User: A phenylalanine in a loop, with tryptophans and tyrosines for company, marks the site on this target, a gamma-glutamylcyclotransferase AIG2-like domain-containing protein.

The target sequence: MFAIVYGTLKQGHSNNGILKNSKFVVGGVVRGFKLYYAGFPVAAPSEGDCIKVEVWDIGNPENDKTATETLQRLDWLEGYREDAPDGSMYLRKPVTVFTDDGGRVEGQMYVGNSRSWRDFKAMREMGKDETGIYQWP

The starting minibinder, 70 residues long: QMTAEEAKAQLRALAAELGGDERLVKPIEDSIRIIDGRAEGKADPEDAENYMRLSINHAEATVENAKAQQ

Folding the sequences together gives this model.
């Protein structure tokens, strides 16, 4: 399973320790999203925009205890409740990553649940890099 | 059920464990300001409580990671 991360879970960032038993694969971009700031980043749908991401291999949560624990910790961090997703702050969704080496990979990314972020007035957009791509610095 | 005052107190305590590292503390302080904005009746009460729990989860993970680097 590939976990697609764009924020505090990135290499050298405050929560990367959750991925301590996982392997960095490649950097890339995900299309159709922008980033908002809420003390941590929130990906929201935005046609024509891109976010900078990292691809991490967490192993197989269906048959590896370490991978299951990593996924549970990620779901805990992001407040994703698989049994009650509509009440979650983030949703874990499949995305396509356009990798820096020119390829594609499929992975799971935590995106803001639009029902939970309806009043964004207390949030600001994150900055873009020199290529116009949103990223968490 | 967590109140905004309880959540902010917990976030301040977690920020204090980070030894003044502005990179790690500032996001927690920003979460406190966001809690105030959501608690003022602009967000659904369930969404406001969920944000409080989410911000505490992020701050707890930050402290745990910082301590593991010691």
């Amino acid at each position: 399973m590939f976990a697609i991360v764009y924020g505090t879970l990135k290499q050298g960032h405050s929560n990367n320790g959750i991925l301590k038993n996982s392997k960095f694969v490649v950097g890339g971009v995900v299309r159709g999203f922008k980033l908002y700031y809420a003390g941590f980043p929130v990906a929201a749908p935005s046609e024509g925009d891109c976010i900078k991401v990292e691809v991490w291999d967490i192993g197989n949560p269906e048959n590896d205890k370490t991978a299951t624990e990593t996924l549970q910790r990620l779901d805990w961090l992001e407040g994703y409740r698989e049994d009650a997703p509509d009440g979650s702050m983030y949703l874990r969704k499949p995305v396509t990553v356009f990798t820096d080496d020119g390829g594609r990979v499929e992975g799971q990314m935590y995106v803001g649940n639009s029902r939970s972020w309806r009043d964004f007035k207390a949030m600001r957009e994150m900055g873009k890099d020199e290529t116009g791509i949103y990223q968490w610095p | 059920q967590m109140t905004a005052e309880e959540a902010k107190a917990q976030l301040r305590a977690l920020a204090a464990e980070l030894g003044g590292d502005e990179r790690l503390v500032k996001p927690i302080e920003d979460s406190i300001r966001i809690i105030d904005g959501r608690a003022e009746g602009k967000a659904d009460p369930e969404d406001a409580e969920n944000y409080m729990r989410l911000s505490i989860n992020h701050a707890e993970a930050t402290v745990e990671n910082a301590k593991a680097q010691q």

How do they meet?

Expert: That residue is the target's Phe40, and Tyr51, Leu54 and His58 on the binder's third helix all rest against it. The binder's second helix reaches the target's Ser14, Tyr37 and Ala38. However plausible they seem, all structures and binding effects here are computed, not measured. Each candidate is compared with the template, meaning the best design so far.

User: What happens on changing the binder's serine 55 to glycine, in the third helix?

Expert: Predicted affinity decreases sharply. Either residue only grazes the target's Phe40, but the binder's Tyr51 loses its packing on that ring and its hydrogen bond to the backbone of target Ala38. Binder Asp47 also trades its salt bridge with target Arg118 for other contacts. Glycine may loosen the middle of this helix.

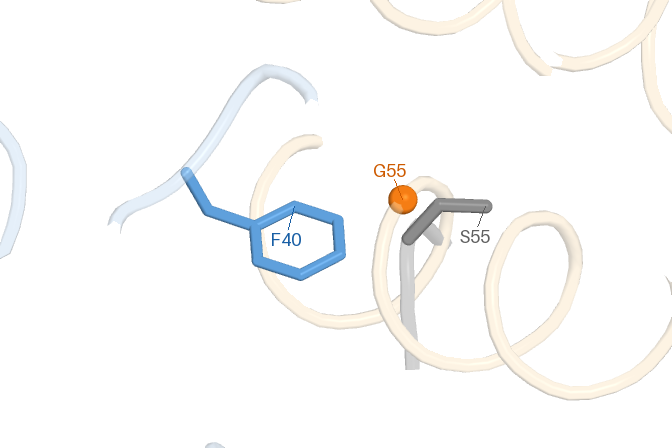
Serine 55 to glycine beside target Phe40, with the old side chain in gray, the new in orange and target residues in blue. Only one of the repeated predictions is pictured each time, with dashes for its possible hydrogen bonds; the text follows the consensus of the predictions, so the two can differ.

User: And glutamate 64 to proline, further along that helix?

Expert: This is predicted to be harmful. The glutamate forms a salt bridge with the target's Arg73, whereas proline makes no lasting contact. Lacking a backbone amide hydrogen, proline probably disturbs the helix too.

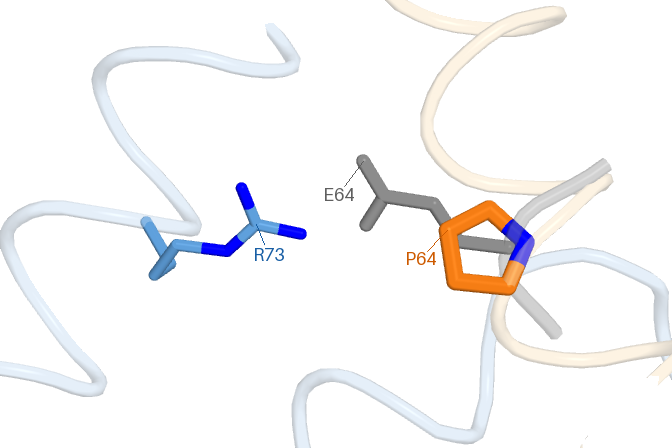
Glutamate 64 to proline, with target Arg73.

User: What about glycine 41 to aspartate, in the second helix?

Expert: Computed binding goes up, and this candidate becomes the template. Glycine has no stable partner, while aspartate brushes the target's Lys121. Elsewhere, the binder's His58 and Ala61 gain contact with target Asn15. So light a touch at position 41 explains little, and replacing a flexible glycine may be what matters.

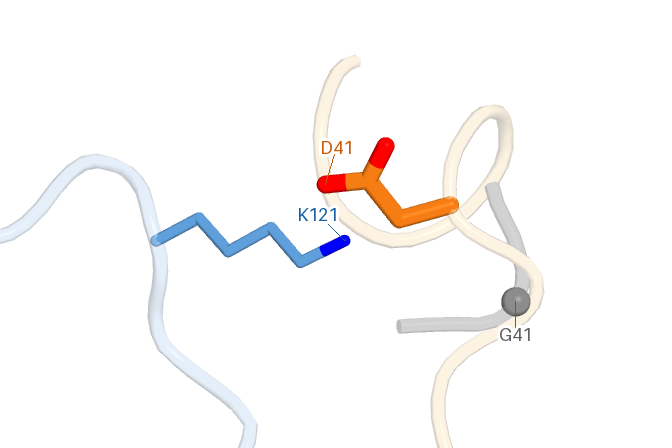
Glycine 41 to aspartate, with target Lys121.

User: How does aspartate 30 to lysine fare, on the same helix?

Expert: It is expected to be a much weaker binder. Aspartate hydrogen-bonds to the target's Tyr37. Lysine lies against target Tyr37 and Gly39 without that bond, and the new contacts with target Asn15 disappear. This spot seems to suit a short hydrogen-bond acceptor.

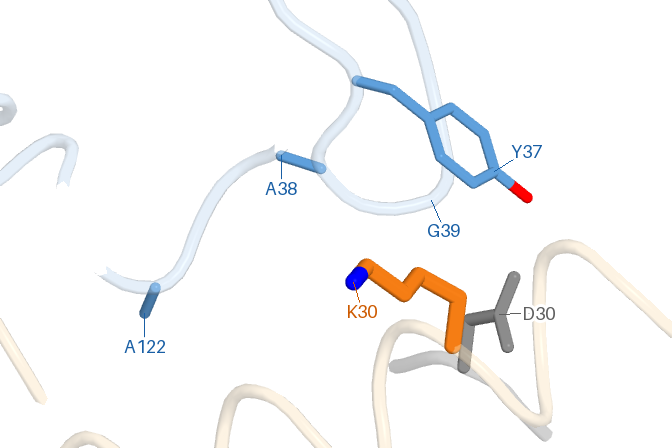
Aspartate 30 to lysine, with target Tyr37, Ala38, Gly39 and Ala122.

User: Suppose aspartate 41 to glutamate comes with asparagine 57 to aspartate, in the third helix?

Expert: The pair is predicted to be very harmful. In the template, Asp41 skims target Lys121, and Asn57 packs against target Trp76 and hydrogen-bonds to it, backbone included. The candidate cannot be placed reliably, so its contacts are unknown. Aspartate cannot donate a hydrogen bond as asparagine does, a possible cause, but the effects of the two substitutions cannot be separated.

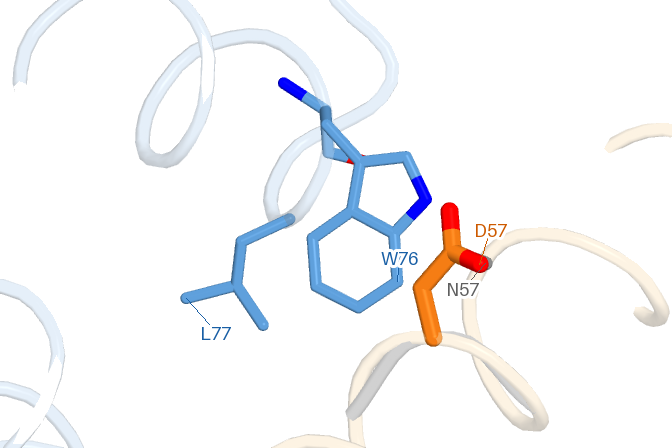
Asparagine 57 to aspartate, overlaid on the template's pose, with target Trp76 and Leu77.

User: What does leucine 24 to tyrosine do, in the second helix?

Expert: Predicted affinity decreases. Both side chains lean on the target's Ser14, so the larger ring finds nothing new. The contacts do not explain the drop.

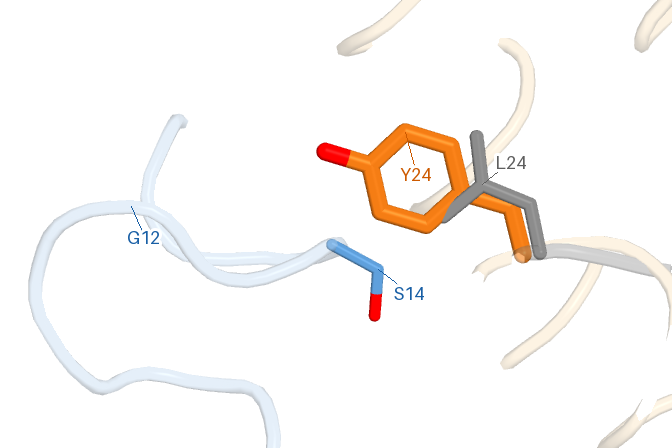
Leucine 24 to tyrosine, with target Gly12 and Ser14.

User: And tyrosine 51 to serine, in the third helix?

Expert: Computed binding goes down steeply. Tyrosine sits against the target's Phe40 and Trp117 and hydrogen-bonds to the backbone of target Ala38. With serine, no dependable arrangement of the complex emerges. It is presumably too short either to cover those rings or to reach that backbone.

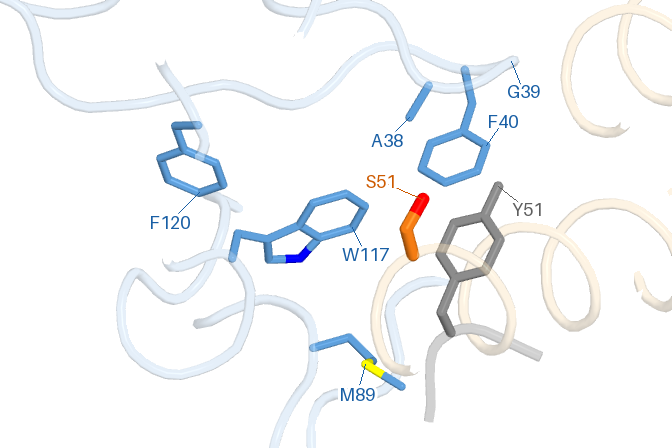
Tyrosine 51 to serine, with target Ala38, Phe40, Trp117 and Phe120 among the residues drawn.

User: What about leucine 24 to isoleucine with arginine 38 to leucine, both in the second helix?

Expert: Together they are predicted to be helpful, and both enter the template. Isoleucine touches target Ser14 more lightly than leucine, and Leu38 takes over the arginine's packing against target Phe120. Binder Asp47 gains contact with target Ser116, while binder His58 loses its hydrogen bond to target Asn15. An uncharged, greasy side chain may suit Phe120 better, though neither substitution can be credited alone.

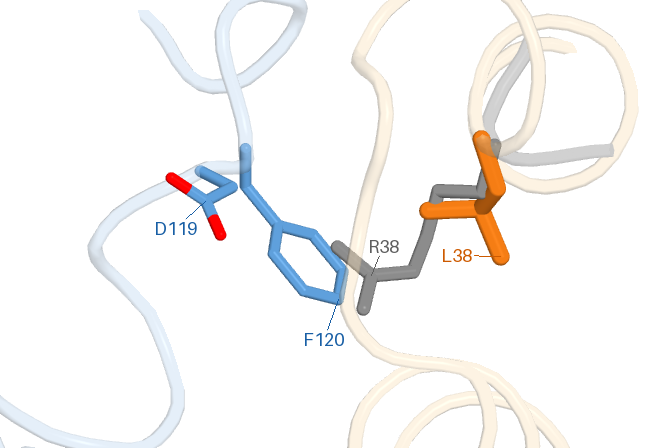
Arginine 38 to leucine, with target Asp119 and Phe120.

User: One helical turn away, what comes of isoleucine 34 to glutamine?

Expert: The result is expected to be a weaker binder. Isoleucine spans the target's Ala38 and Phe120, but glutamine keeps only Phe120, suggesting that this patch prefers a nonpolar partner. Binder Asp44 gains polar contacts with target Arg118 and Asp119, though binder Asp47 comes close to the like charge of Asp119.

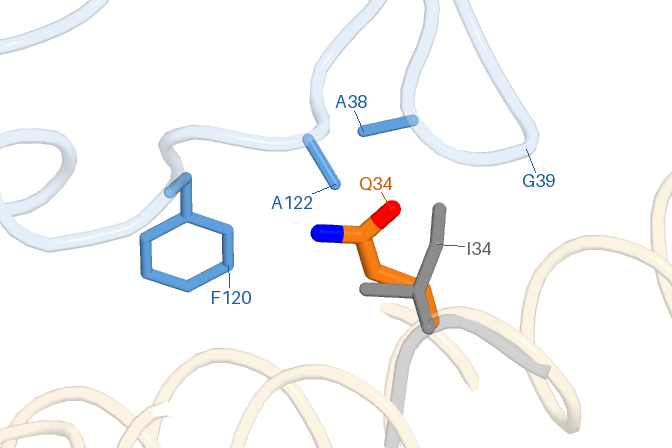
Isoleucine 34 to glutamine, with target Ala38, Gly39, Phe120 and Ala122.

User: And aspartate 41 to serine?

Expert: It is predicted to be harmless, with no real gain, so the template keeps aspartate. In this template Asp41 rests on the target's Lys121 and hydrogen-bonds to its backbone, while serine just grazes target Asp119 and Lys121. Apparently neither that bond nor the negative charge is essential.

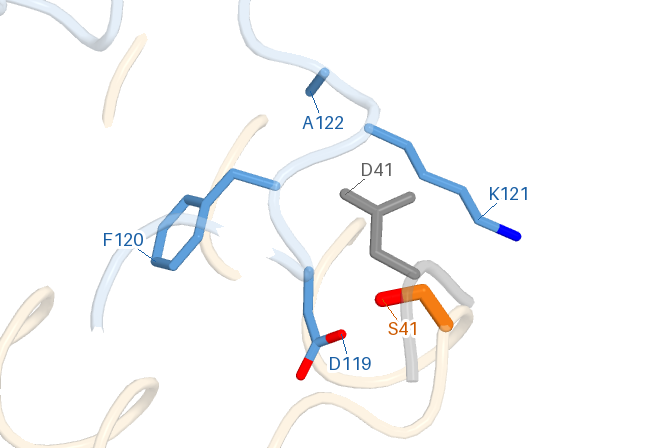
Aspartate 41 to serine, with target Asp119, Phe120, Lys121 and Ala122.

User: How about alanine 61 to leucine, in the third helix?

Expert: Computed binding goes down. Alanine touches the target's Trp76, and leucine additionally reaches target Asn15, Ile18 and Leu77. A salt bridge also appears between binder Asp44 and target Arg118. These gains do not account for the outcome, though leucine may crowd a space suited to a methyl group.

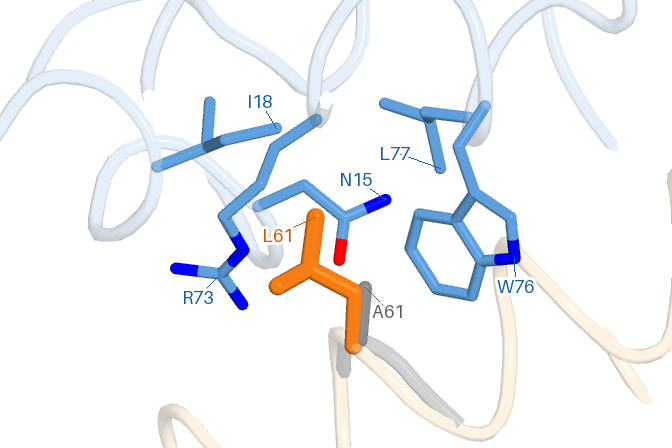
Alanine 61 to leucine, with target Asn15, Ile18, Arg73, Trp76 and Leu77.

User: What follows from asparagine 50 to isoleucine, earlier in that helix?

Expert: A large decrease in predicted affinity. Asparagine lies against target Met89 and hydrogen-bonds to the backbone of target Gly87. Isoleucine keeps Met89 and adds the target's Ser116 and Trp117, but its side chain cannot form that bond, and contacts shift elsewhere along the interface. Extra packing seems a poor exchange for this polar anchor.

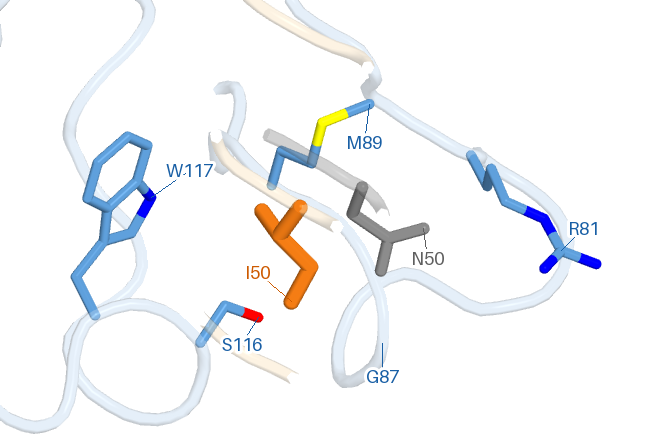
Asparagine 50 to isoleucine, with target Arg81, Gly87, Met89, Ser116 and Trp117.

User: What about arginine 23 to glutamate plus aspartate 30 to glutamate, in the second helix?

Expert: The combination is predicted to be harmful. Position 23 makes no persistent contact either way. Glu30 lies against target Tyr37 and Gly39 but lacks the aspartate's hydrogen bond to Tyr37, and binder Pro27 settles against Gly39. Lysine loses the same bond, which suggests that length matters at position 30 even when the charge is kept, although position 23 may contribute.

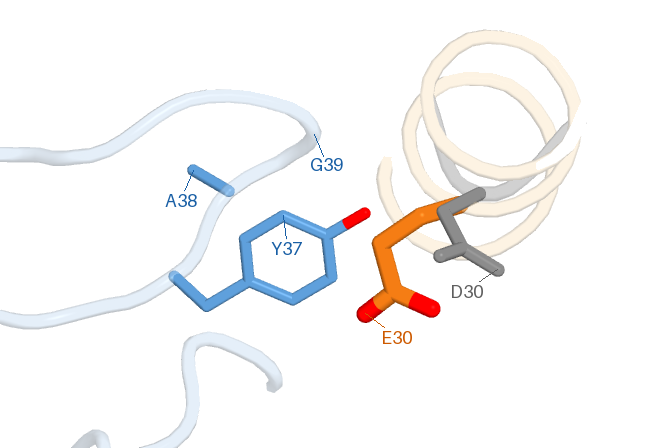
Aspartate 30 to glutamate, with target Tyr37, Ala38 and Gly39.

User: And leucine 38 to methionine?

Expert: This candidate is expected to bind more weakly. Both residues meet the target's Phe120, so the contacts offer no clear reason. The more flexible methionine may cost more to hold in place.

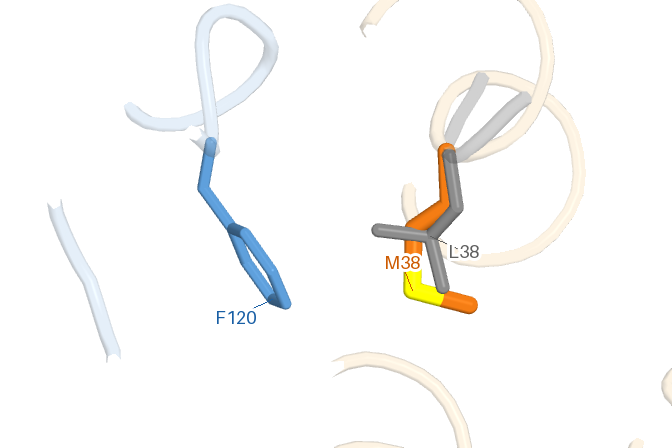
Leucine 38 to methionine, with target Phe120.

User: In the third helix, what does histidine 58 to leucine do?

Expert: Predicted affinity decreases greatly. Leucine preserves the packing against target Phe40 and Leu77 but gives up histidine's hydrogen bond to the Leu77 backbone. Binder Asn50 also loses its bond to target Gly87. Filling this space appears insufficient without a polar group.

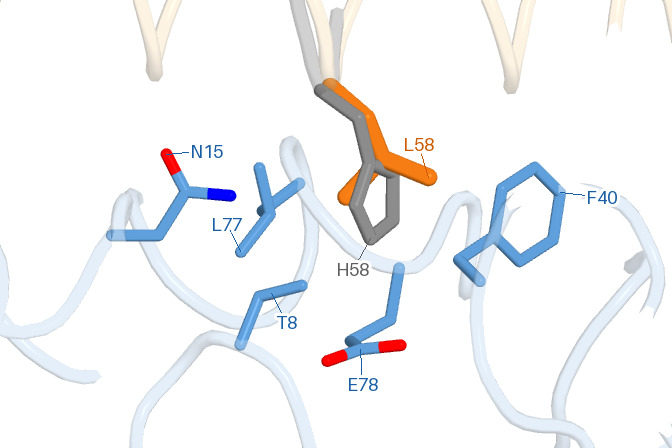
Histidine 58 to leucine, with target Thr8, Asn15, Phe40, Leu77 and Glu78.

User: And histidine 58 to methionine?

Expert: Computed binding goes down, though less than with leucine. Methionine also contacts target Phe40 and Leu77 without the backbone hydrogen bond. Its unbranched chain may fit more easily, and binder Asn50 keeps its bond, but both results point to a role for histidine's ring nitrogens.

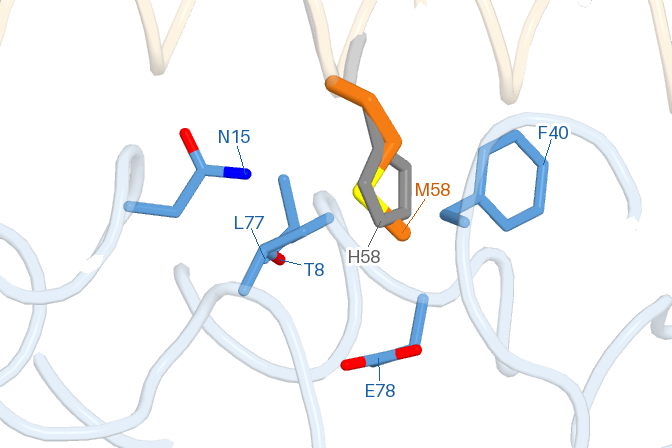
Histidine 58 to methionine, with target Thr8, Asn15, Phe40, Leu77 and Glu78.

User: What about proline 27 to arginine, in the second helix?

Expert: Predicted affinity increases, and Arg27 joins the template. Proline only skims the target's Tyr37 and Gly39, whereas arginine lies against target Tyr37 and Trp136. Binder Ile24 also sits more firmly on target Ser14. Arginine's long chain and flat, charged tip often suit aromatic rings, and removing proline may also benefit the helix.

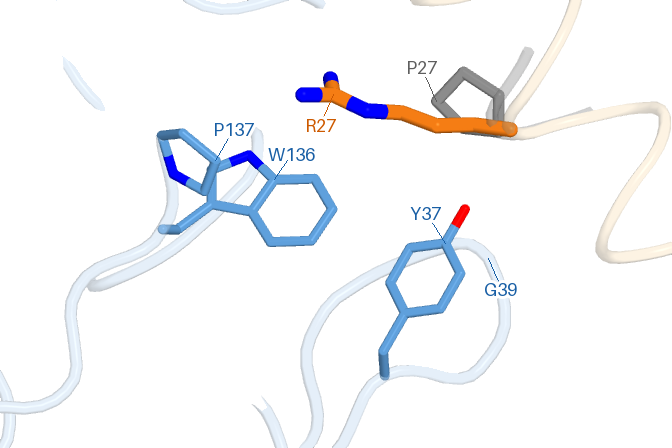
Proline 27 to arginine, with target Tyr37, Gly39, Trp136 and Pro137.

User: How do asparagine 50 to threonine and tyrosine 51 to leucine fare together?

Expert: They are predicted to be strongly harmful. Threonine keeps target Met89 but loses the bond to target Gly87. Leucine keeps target Trp117 but loses Phe40, Phe120 and the bond to Ala38. Binder His58 also lets go of the target's Leu77 backbone, and new hydrogen bonds elsewhere apparently do not compensate. Either substitution, or both, could be responsible.

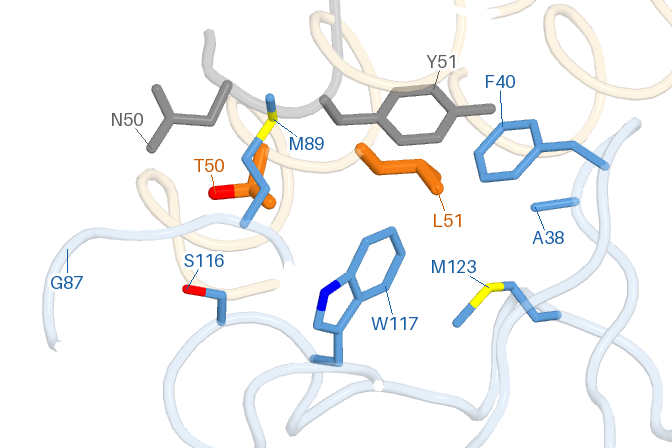
Asparagine 50 to threonine and tyrosine 51 to leucine, with target residues including Ala38, Phe40, Gly87, Met89 and Trp117.

User: And arginine 27 to tyrosine with tyrosine 51 to arginine?

Expert: This is expected to be a far weaker binder. The template's Arg27 meets target Tyr37 and Trp136, and its Tyr51 meets target Ala38, Phe40, Trp117 and Phe120, but the candidate's placement is too uncertain to assign contacts. Losing Tyr51 is a plausible cause, given the serine result, though position 27 may share the blame.

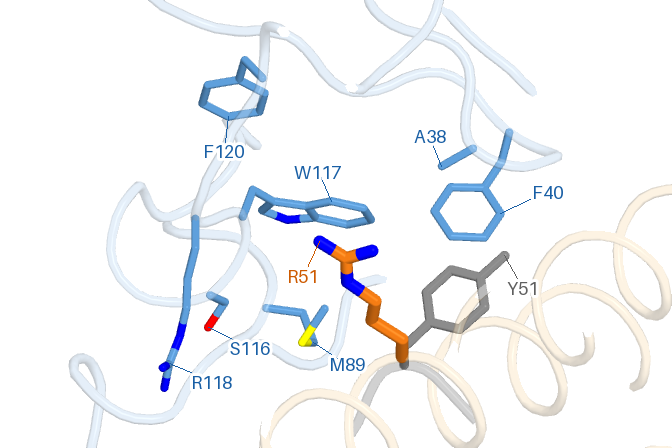
Tyrosine 51 to arginine, with target residues including Ala38, Phe40, Trp117 and Phe120.

User: Which design comes out best overall?

Expert: The one combining leucine 24 to isoleucine, proline 27 to arginine, arginine 38 to leucine and glycine 41 to aspartate. It is expected to be a much stronger binder than the starting design, and its interface is modelled with confidence.

Its sequence: QMTAEEAKAQLRALAAELGGDERIVKRIEDSIRIIDGLAEDKADPEDAENYMRLSINHAEATVENAKAQQ

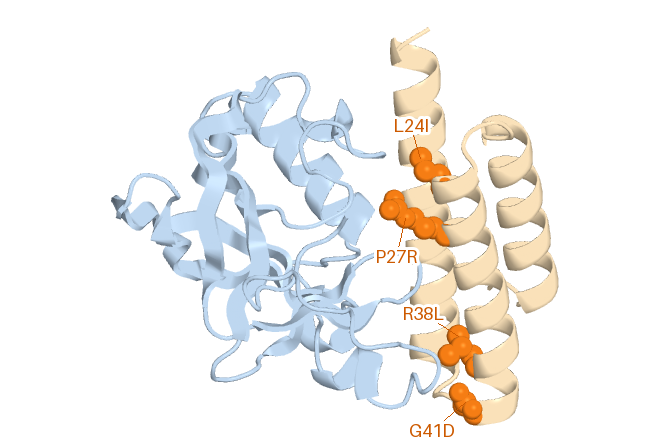
The whole final complex, with the target in pale blue, the binder in pale orange and side chains that differ from the start as orange spheres.

User: What does this target want from a binder?

Expert: The predictions favor a third helix that combines packing with hydrogen bonds to the target's backbone. That means tyrosine at binder position 51, reaching target Ala38 amid Phe40, Trp117 and Phe120, histidine at 58 for target Leu77, and asparagine at 50 for target Gly87. Asparagine at 57, on target Trp76, probably belongs here too, though it is changed only in a pair. Binder Leu54 fills the hydrophobic center, and binder Thr62 and Asn65 bond to the target around Ser14 and Asn15, but no candidate tests them.

On the second helix, where all the retained substitutions lie, the predictions favor arginine at 27 and a short acceptor, aspartate, at 30, both beside target Tyr37. Branched nonpolar residues at 34 and 38 suit target Phe120, and either aspartate or serine serves at 41.

They disfavor glycine at 55, proline at 64 and extra bulk at 24 or 61. Above all, they disfavor replacing the binder's Tyr51 or trading the hydrogen bonds at 30, 50 and 58 for packing alone.